# Antibody Design Against a Paenibacillus DUF2538 Protein

The target is a DUF2538 family protein from an unclassified Paenibacillus: MYFYNEYHQFNFHVMLEKYPIAQQNAEYRVACYIVAHPEIYEKATRKSWENIFDEWMDTEDFSRGIQLLIDLGLHLYGGGFHRFDLLYGIETWDIGNYSVFKQACEIRKSFA

The starting antibody Fv, with VH and VL each numbered sequentially: VH: EVQLVESGGGLVKPGGSLKLSCAASGFKVGKYLMSWVRQTPEKRLEWVAMISARENDGYYPDSVKGRFTISRDNAKNTLYLQMSSLRSEDTAMYYCARLLANGVVAYWGQGTLVTVSS VL: DIQMTQSPASQSASLGESVTITCLASQTISFRLAWYQQKPGKSPQLLIYAAVLLKDGVPSRFSGSGSGTKFSFKISSLQAEDFVSYYCQQNYNKPLTFGGGTKLEIK

Here is the predicted structure of the unmutated complex.
């Protein structure tokens, strides 16, 4: 499994402990993987939250590339209730974040 | 604290129109999935409208499509439901709702009553 | 459209007993099911989401189980305030649909 860095991997384990359903559910697993990204996780954990995609989404600022990873997570988690611009994501992400995108797709596929 | 307060309900004759309002506080309505859910006199819960986060795409079940329009005013932090061509079966308590990203109805207002009667 | 068949429509029970409410989906909905409580004169309130996850602040006597098409909601050690109405909701596809409800009455 690909991780952006060692903090991404550590954060993912913490997210799986917080949301054990992610061990059985691809939608929750991919959401945990995306939110575990260091640049997302650091800001998301500044607030107490119950839901994976919660209040931190509208109270924190993210770079365009990171916002596109959040949008990807919302799309894969929410079953298409949220728009995602794949071409814009591919053109914006560096190689590390592009690899996060590919891994997120593989996680979501694993139970489809 | 998330609060949703509906207003604009009342008595209306069949074929009439009403516009419901939902004043939101504690969050920005433009950043979340928002919805209207109604409860009939028979206590059935029915989803009647959804508006997408960050975009203004409205979604409706066939029972109200073409008659109801969901919209929001982000400057006023207010959600709306414009209802037209009202029928007796539209009689219900109408709840404003904020949804989780995956469509779970997480926060409900107190409701506003709409009665459609001759 | 996904039909949610909730049973029973009403149930009588005594304080301290346990009850189970069932929702059947007309197609698989994975874990995308929520349970709501509605007290008389109040709006519904979310209790359980993702079939099994308790909303923060909800007492542990409430639980949910199931996936796919069959889902159960259980209340253990019934308290006086639990004798109200309950609904399931699928969040798999539009249109979002609810079960017909269950009214829980004290015996």
């Amino acid at each position: 499994m690909y991780f952006y860095n060692e903090y991404h991997q550590f954060n993912f384990h913490v997210m799986l402990e917080k949301y054990p359903i992610a061990q059985q559910n691809a939608e929750y697993r991919v959401a945990c993987y995306i939110v575990a990204h260091p640049e997302i996780y650091e800001k998301a954990t500044r607030k107490s939250w119950e839901n994976i995609f919660d209040e931190w989404m509208d109270t924190e600022d993210f770079s365009r590339g990171i916002q596109l990873l959040i949008d990807l997570g919302l799309h894969l988690y929410g079953g298409g209730f949220h728009r995602f611009d794949l071409l814009y994501g591919i053109e914006t992400w560096d190689i590390g974040n592009y690899s996060v995108f590919k891994q997120a797709c593989e996680i979501r596929k694993s139970f489809a | 604290e998330v609060q949703l307060v509906e207003s604009g309900g009342g008595l209306v004759k069949p074929g009439g129109s009403l516009k419901l309002s939902c004043a939101a506080s504690g969050f920005k309505v433009g950043k979340y999935l928002m919805s209207w859910v109604r409860q009939t006199p028979e206590k059935r819960l029915e989803w009647v409208a959804m508006i997408s986060a960050r975009e203004n795409d409205g979604y409706y079940p066939d029972s109200v499509k073409g008659r109801f329009t969901i919209s929001r005013d982000n400057a006023k932090n207010t959600l709306y439901l414009q209802m037209s061509s009202l029928r007796s079966e539209d009689t219900a308590m109408y709840y404003c709702a904020r949804l989780l990203a995956n469509g779970v109805v997480a926060y409900w207002g107190q409701g506003t009553l709409v009665t459609v009667s001759s | 459209d996904i039909q949610m068949t909730q049973s029973p429509a009403s149930q009588s029970a005594s304080l301290g007993e346990s009850v189970t409410i069932t929702c059947l989906a007309s197609q698989t909905i994975s874990f995308r099911l929520a349970w709501y409580q509605q007290k008389p004169g109040k709006s519904p309130q979310l209790l359980i989401y993702a079939a099994v996850l308790l909303k923060d602040g909800v007492p542990s006597r409430f639980s949910g189980s199931g996936s796919g098409t069959k889902f159960s909601f259980k209340i253990s050690s019934l308290q006086a305030e639990d004798f109200v109405s309950y609904y399931c909701q699928q969040n798999y596809n539009k249109p979002l649909t609810f079960g017909g409800g269950t009214k829980l009455e004290i015996k």

All structures and binding effects described here are predictions, and none has been measured.

## CDR-H3 and the surface around target Y77

The first design combines VH N102F in CDR-H3 with VL N91M and K94F in CDR-L3. Computed binding goes down, so the starting Fv remains the working design. Both new VL side chains rest against target F81, while VH F102 stays against target Y77 but loses asparagine's hydrogen bond to it. Added nonpolar contact may not repay that loss.

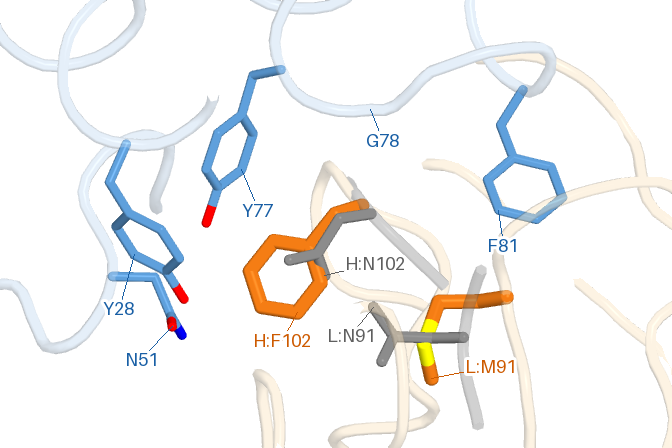
VH N102F and VL N91M near target Y77 and F81, with old side chains gray, new ones orange and target residues blue. Dashes in these pictures mark polar contacts in a single prediction; some don't hold up in repeat predictions, and the text doesn't count them.

The next design joins VH N102F to VH F27I, VL F31L and VL L53P. The calculation strongly disfavors it, and it is dropped. Beforehand, VH F27 grazes target D58, and VL F31 and L53 lie against target I21 and Y28, respectively. Afterward the antibody cannot be placed reliably, so there are no new contacts to explain the result.

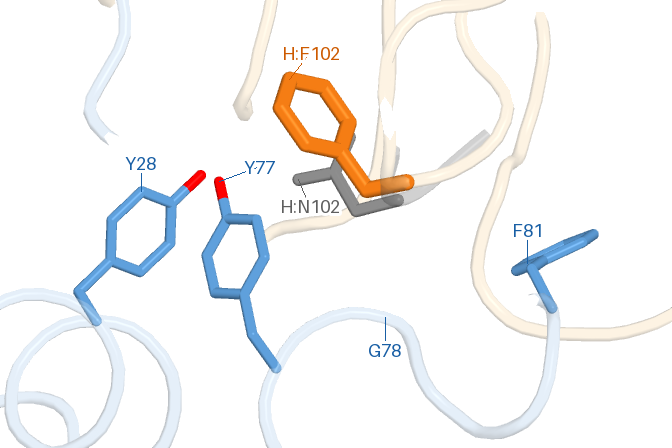
VH N102F with target Y28, Y77, G78 and F81.

VH N102Q alone gives a far better predicted binder, which becomes the working design. Asparagine hydrogen-bonds to target Y77; glutamine stays against that residue, bonds to its backbone and also reaches target E27. One extra methylene probably lets the amide bridge the two. Elsewhere, VH R98 gains a salt bridge to target D54 and VL K94 a hydrogen bond to the target G80 backbone, although VL F31 loses its hold on target I21.

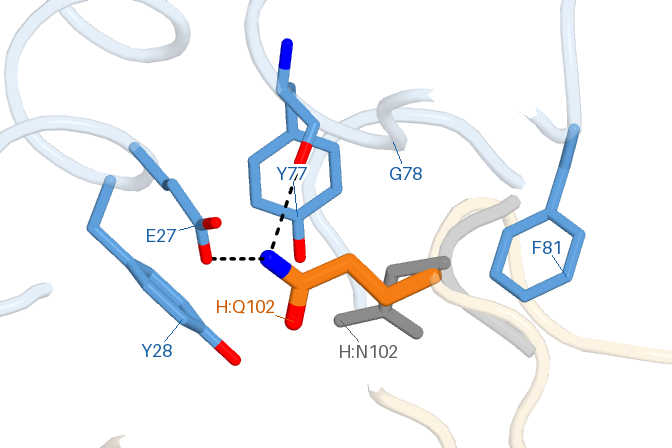
VH N102Q with target E27, Y28 and Y77.

## The loops facing target I21, E50 and D58

VL K55R, in CDR-L2, leaves computed binding about the same and is not kept. Lysine and arginine both merely brush target E50, so exchanging one positive side chain for another seems to offer little.

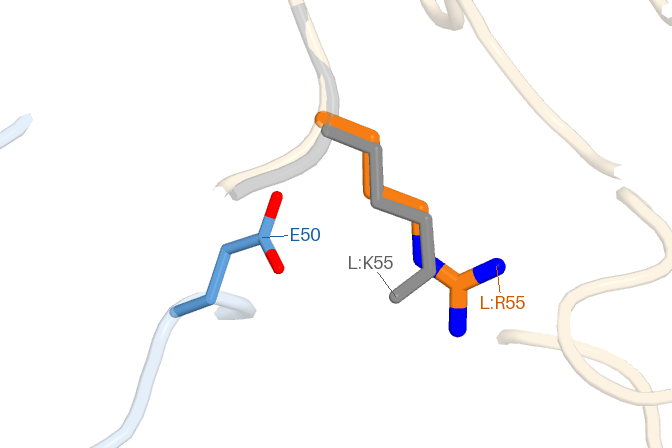
VL K55R beside target E50.

VH S52T and E55V in CDR-H2, VH L100T in CDR-H3 and VL Y92K in CDR-L3 are together predicted to stabilize the complex, and all are kept. The CDR-H2 positions only graze target F81 and R83, before and after. VH T100 touches target N51 less than leucine does, and VL K92 comes just within reach of target E27 and F81. These light contacts do not explain the gain, though a new hydrogen bond from VL R32 to the target G78 backbone may contribute.

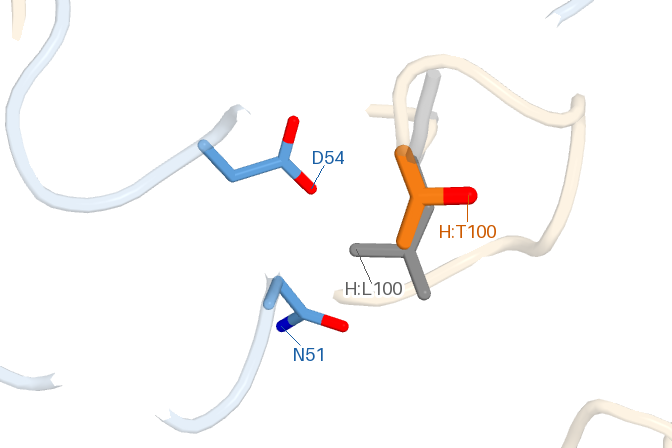
VH L100T near target N51 and D54.

With VL V52I and L53I in CDR-L2, plus VL K94V, computed binding goes up, and the swaps enter the working design. The larger VL I52 settles against target I21, which valine hardly reaches, and VL I53 keeps leucine's contacts with target I21 and Y28. VL V94 gives up lysine's contacts with target G80 and F81, while VH T52 and Y59 close in on that ring. A snugger nonpolar fit is a plausible cause, but no swap is tested alone.

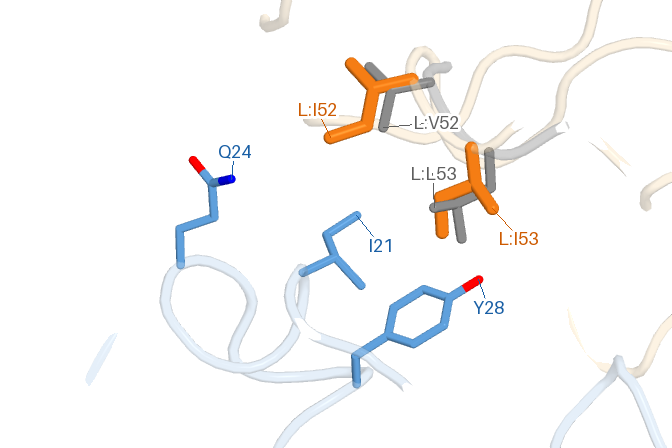
VL L53I and V52I with target I21, Q24 and Y28.

The combination of VH K28T in CDR-H1 with VH G103A and A106W in CDR-H3 is favored by the calculation and carried forward. VH T28 retains the backbone hydrogen bond to target D58 and adds one from its hydroxyl. VH W106 spreads across target E50 and N51, where alanine has no lasting contact, and VH 103 stays clear of the target. Either the new bond or the broad indole ring could account for the gain.

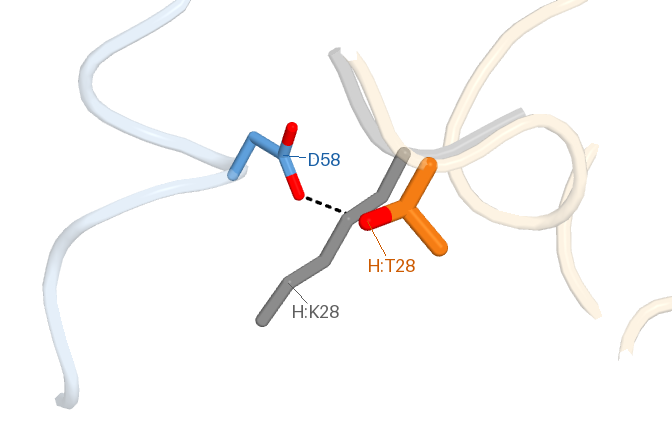
VH K28T beside target D58.

A design carrying VH R54W in CDR-H2 and VL A50S and K55G in CDR-L2 is a poorer predicted binder and is set aside. Tryptophan trades arginine's salt bridge to target D71 for a glancing touch on target D58. VL G55 loses a faint contact with target E50, and neighboring VL D56 loses its backbone hydrogen bond there. New hydrogen bonds, from VL S50 to target Y28 and VH Y107 to target E50, apparently do not compensate.

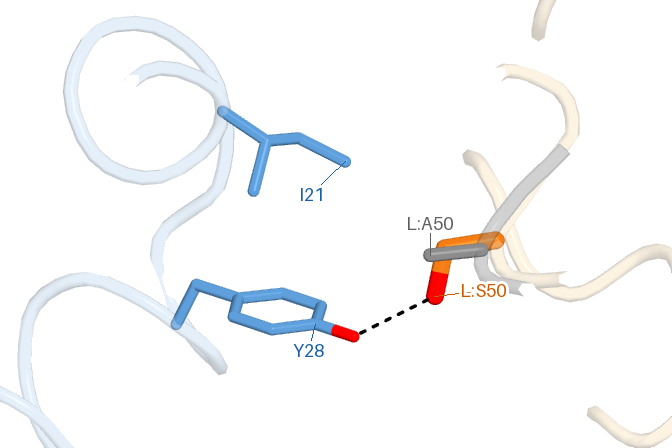
VL A50S with target I21 and Y28.

## CDR-L1 and the surfaces around target E27 and F81

VL S30Q, in CDR-L1, is predicted to be harmless but no help, so serine stays. A marginal contact with target N25 gives way to an equally marginal one with target E27, suggesting a position on the rim.

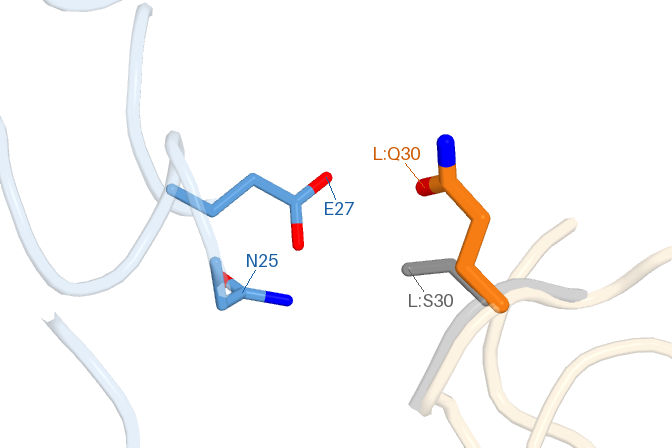
VL S30Q near target N25 and E27.

VH Y59R, VH A101L and VL R32P together send computed binding sharply down, and none is kept. In CDR-H3, leucine keeps alanine's backbone bond to target H82 and exchanges contact with target Y77 for F53, M57, L74 and H82. However, proline at VL 32 removes the salt bridge to target E27 and the hydrogen bonds to the target Y77 and G78 backbone. VH Q102 also loses target E27, and VH R59 only skims target F81, where tyrosine sits closely. The broken polar network probably outweighs leucine's added burial.

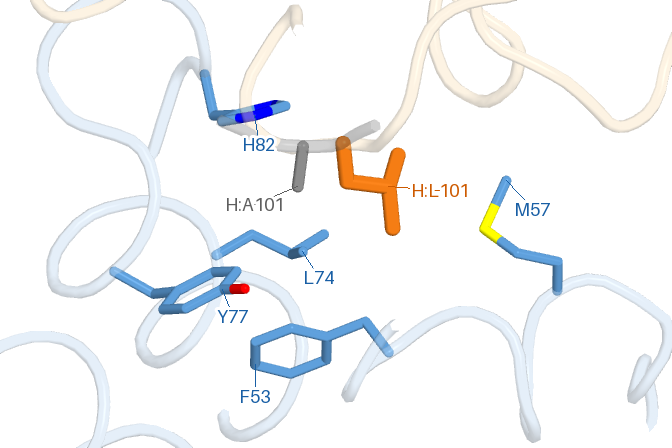
VH A101L among target F53, M57, L74, Y77 and H82.

The calculation is indifferent to VH T52R, R54K and T100D with VL N91S, and the working design stands. VH K54 preserves the salt bridge to target D71, suggesting that either positive residue serves. VH R52 makes fuller contact than threonine, lying along target F81 and R83, while VH D100 eases away from target N51 and VH V55 from target R83. VL 91 has no stable contact either way. Small gains and losses may cancel.

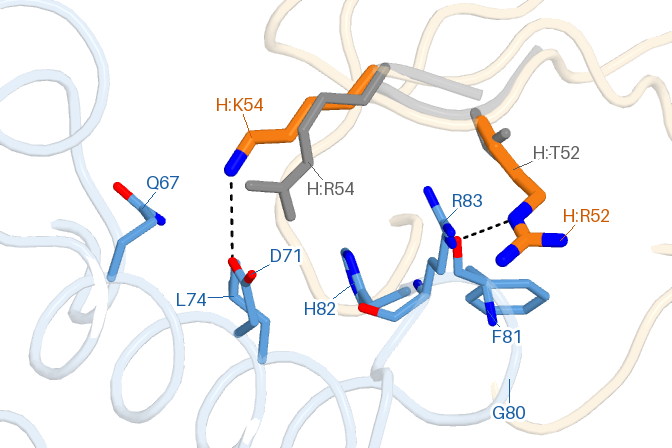
VH T52R and R54K with target D71, F81 and R83.

VL F31P in CDR-L1, Y49F in the framework and L54N in CDR-L2 yield a comparable predicted binder and are not adopted. Proline keeps target I21 but loses Q24 and N25, while the other two positions remain at the fringe of target E50. VL I52 and I53 lose contact with target I21 and Y28, respectively, which a new hydrogen bond from VH Q102 to target Y28 may offset.

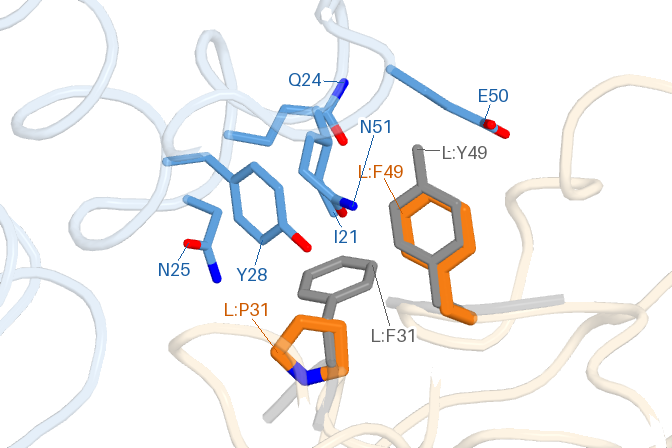
VL F31P and Y49F with target I21, Q24, N25, Y28 and E50.

VH L33R and Y59H with VL Y49L are predicted to destabilize the complex greatly, and are discarded. In CDR-H1, VH L33 nestles against target F81 and H82; arginine keeps F81 and bonds to its backbone, but loses H82. Histidine at VH 59 drops tyrosine's contact with target F81, and VL 49 stays peripheral. This aromatic patch likely prefers leucine and tyrosine to more polar replacements, though the swaps cannot be separated.

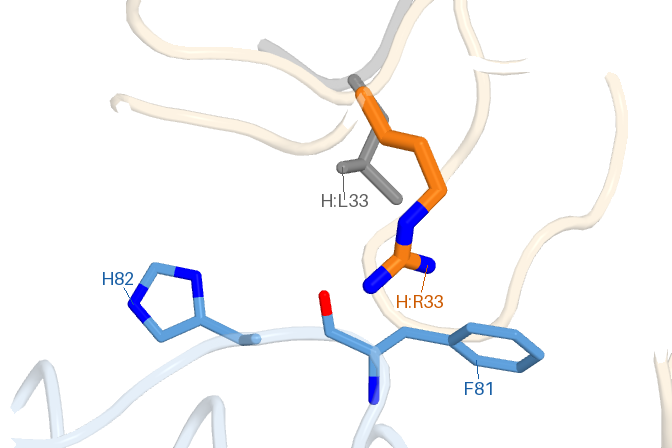
VH L33R with target F81 and H82.

## The VH contacts with target R83 and N51

VH V55W, in CDR-H2, makes little difference to computed binding, and valine stays. Both side chains lean on target R83, and the larger ring finds no additional partner.

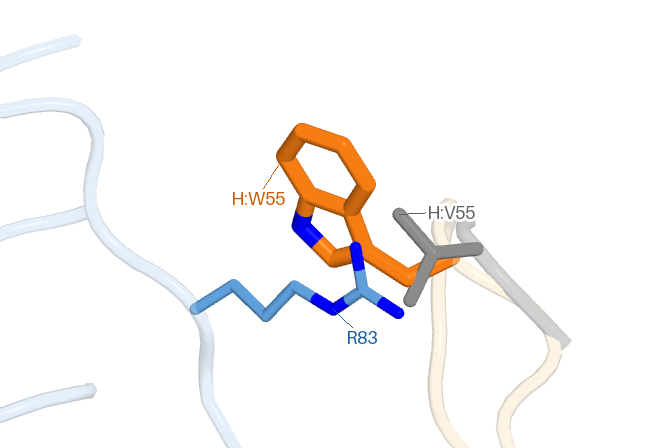
VH V55W beside target R83.

VH V55A and T100R with VL I53F are predicted to be very harmful, leaving the working design unchanged. VH A55 still meets target R83, and VH R100 exchanges contact with target N51 for a salt bridge to target D54. VL F53 keeps target I21 but loses Y28, and VL I52 loses target I21. The bulkier residues may disturb the fit by more than a salt bridge can repay.

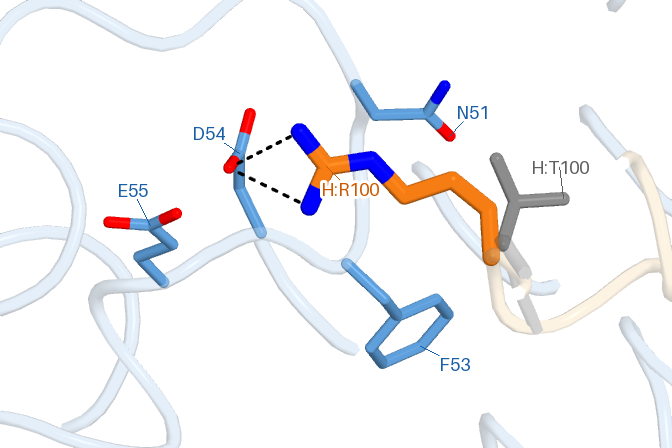
VH T100R among target N51, F53, D54 and E55.

## The interface as a whole

The best design, a far better predicted binder than the start, carries VH K28T, S52T, E55V, L100T, N102Q, G103A and A106W, and VL V52I, L53I, Y92K and K94V.

Its sequence is: VH: EVQLVESGGGLVKPGGSLKLSCAASGFTVGKYLMSWVRQTPEKRLEWVAMITARVNDGYYPDSVKGRFTISRDNAKNTLYLQMSSLRSEDTAMYYCARLTAQAVVWYWGQGTLVTVSS VL: DIQMTQSPASQSASLGESVTITCLASQTISFRLAWYQQKPGKSPQLLIYAAIILKDGVPSRFSGSGSGTKFSFKISSLQAEDFVSYYCQQNKNVPLTFGGGTKLEIK

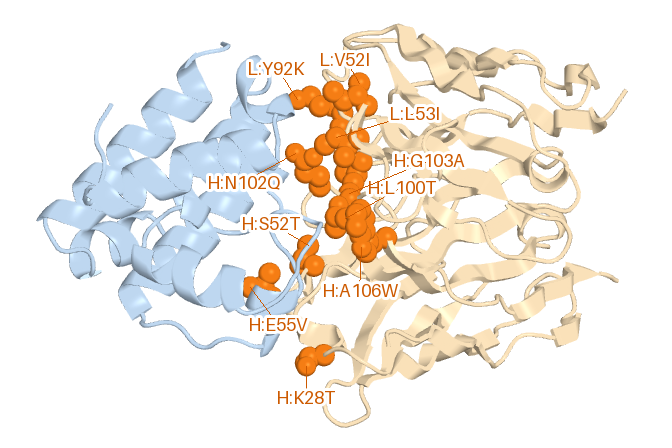
The final complex, with the target pale blue, the binder pale orange and side chains that differ from the start as orange spheres.

The predictions favor a polar network around target E27, Y77 and G78, supplied by glutamine at VH 102 and arginine at VL 32. That glutamine is the only gain traced to a single swap, so the other preferences are inferred from combinations.

Around this network, they favor nonpolar cover: VH L33, M50 and Y59 over target F81, and isoleucines at VL 52 and 53 over the target I21 and Y28 patch. They also favor a hydroxyl at VH 28 for target D58, a positive charge at VH 54 for target D71, and a broad ring at VH 106 over target E50 and N51. VL 30 and VH 55 appear tolerant.

The calculation disfavors designs with phenylalanine at VH 102, proline at VL 32, proline or phenylalanine at VL 53, tryptophan at VH 54, or arginine at VH 33, 59 or 100. Above all, it argues against buying a new contact at the expense of the polar network or the nonpolar patches beside it.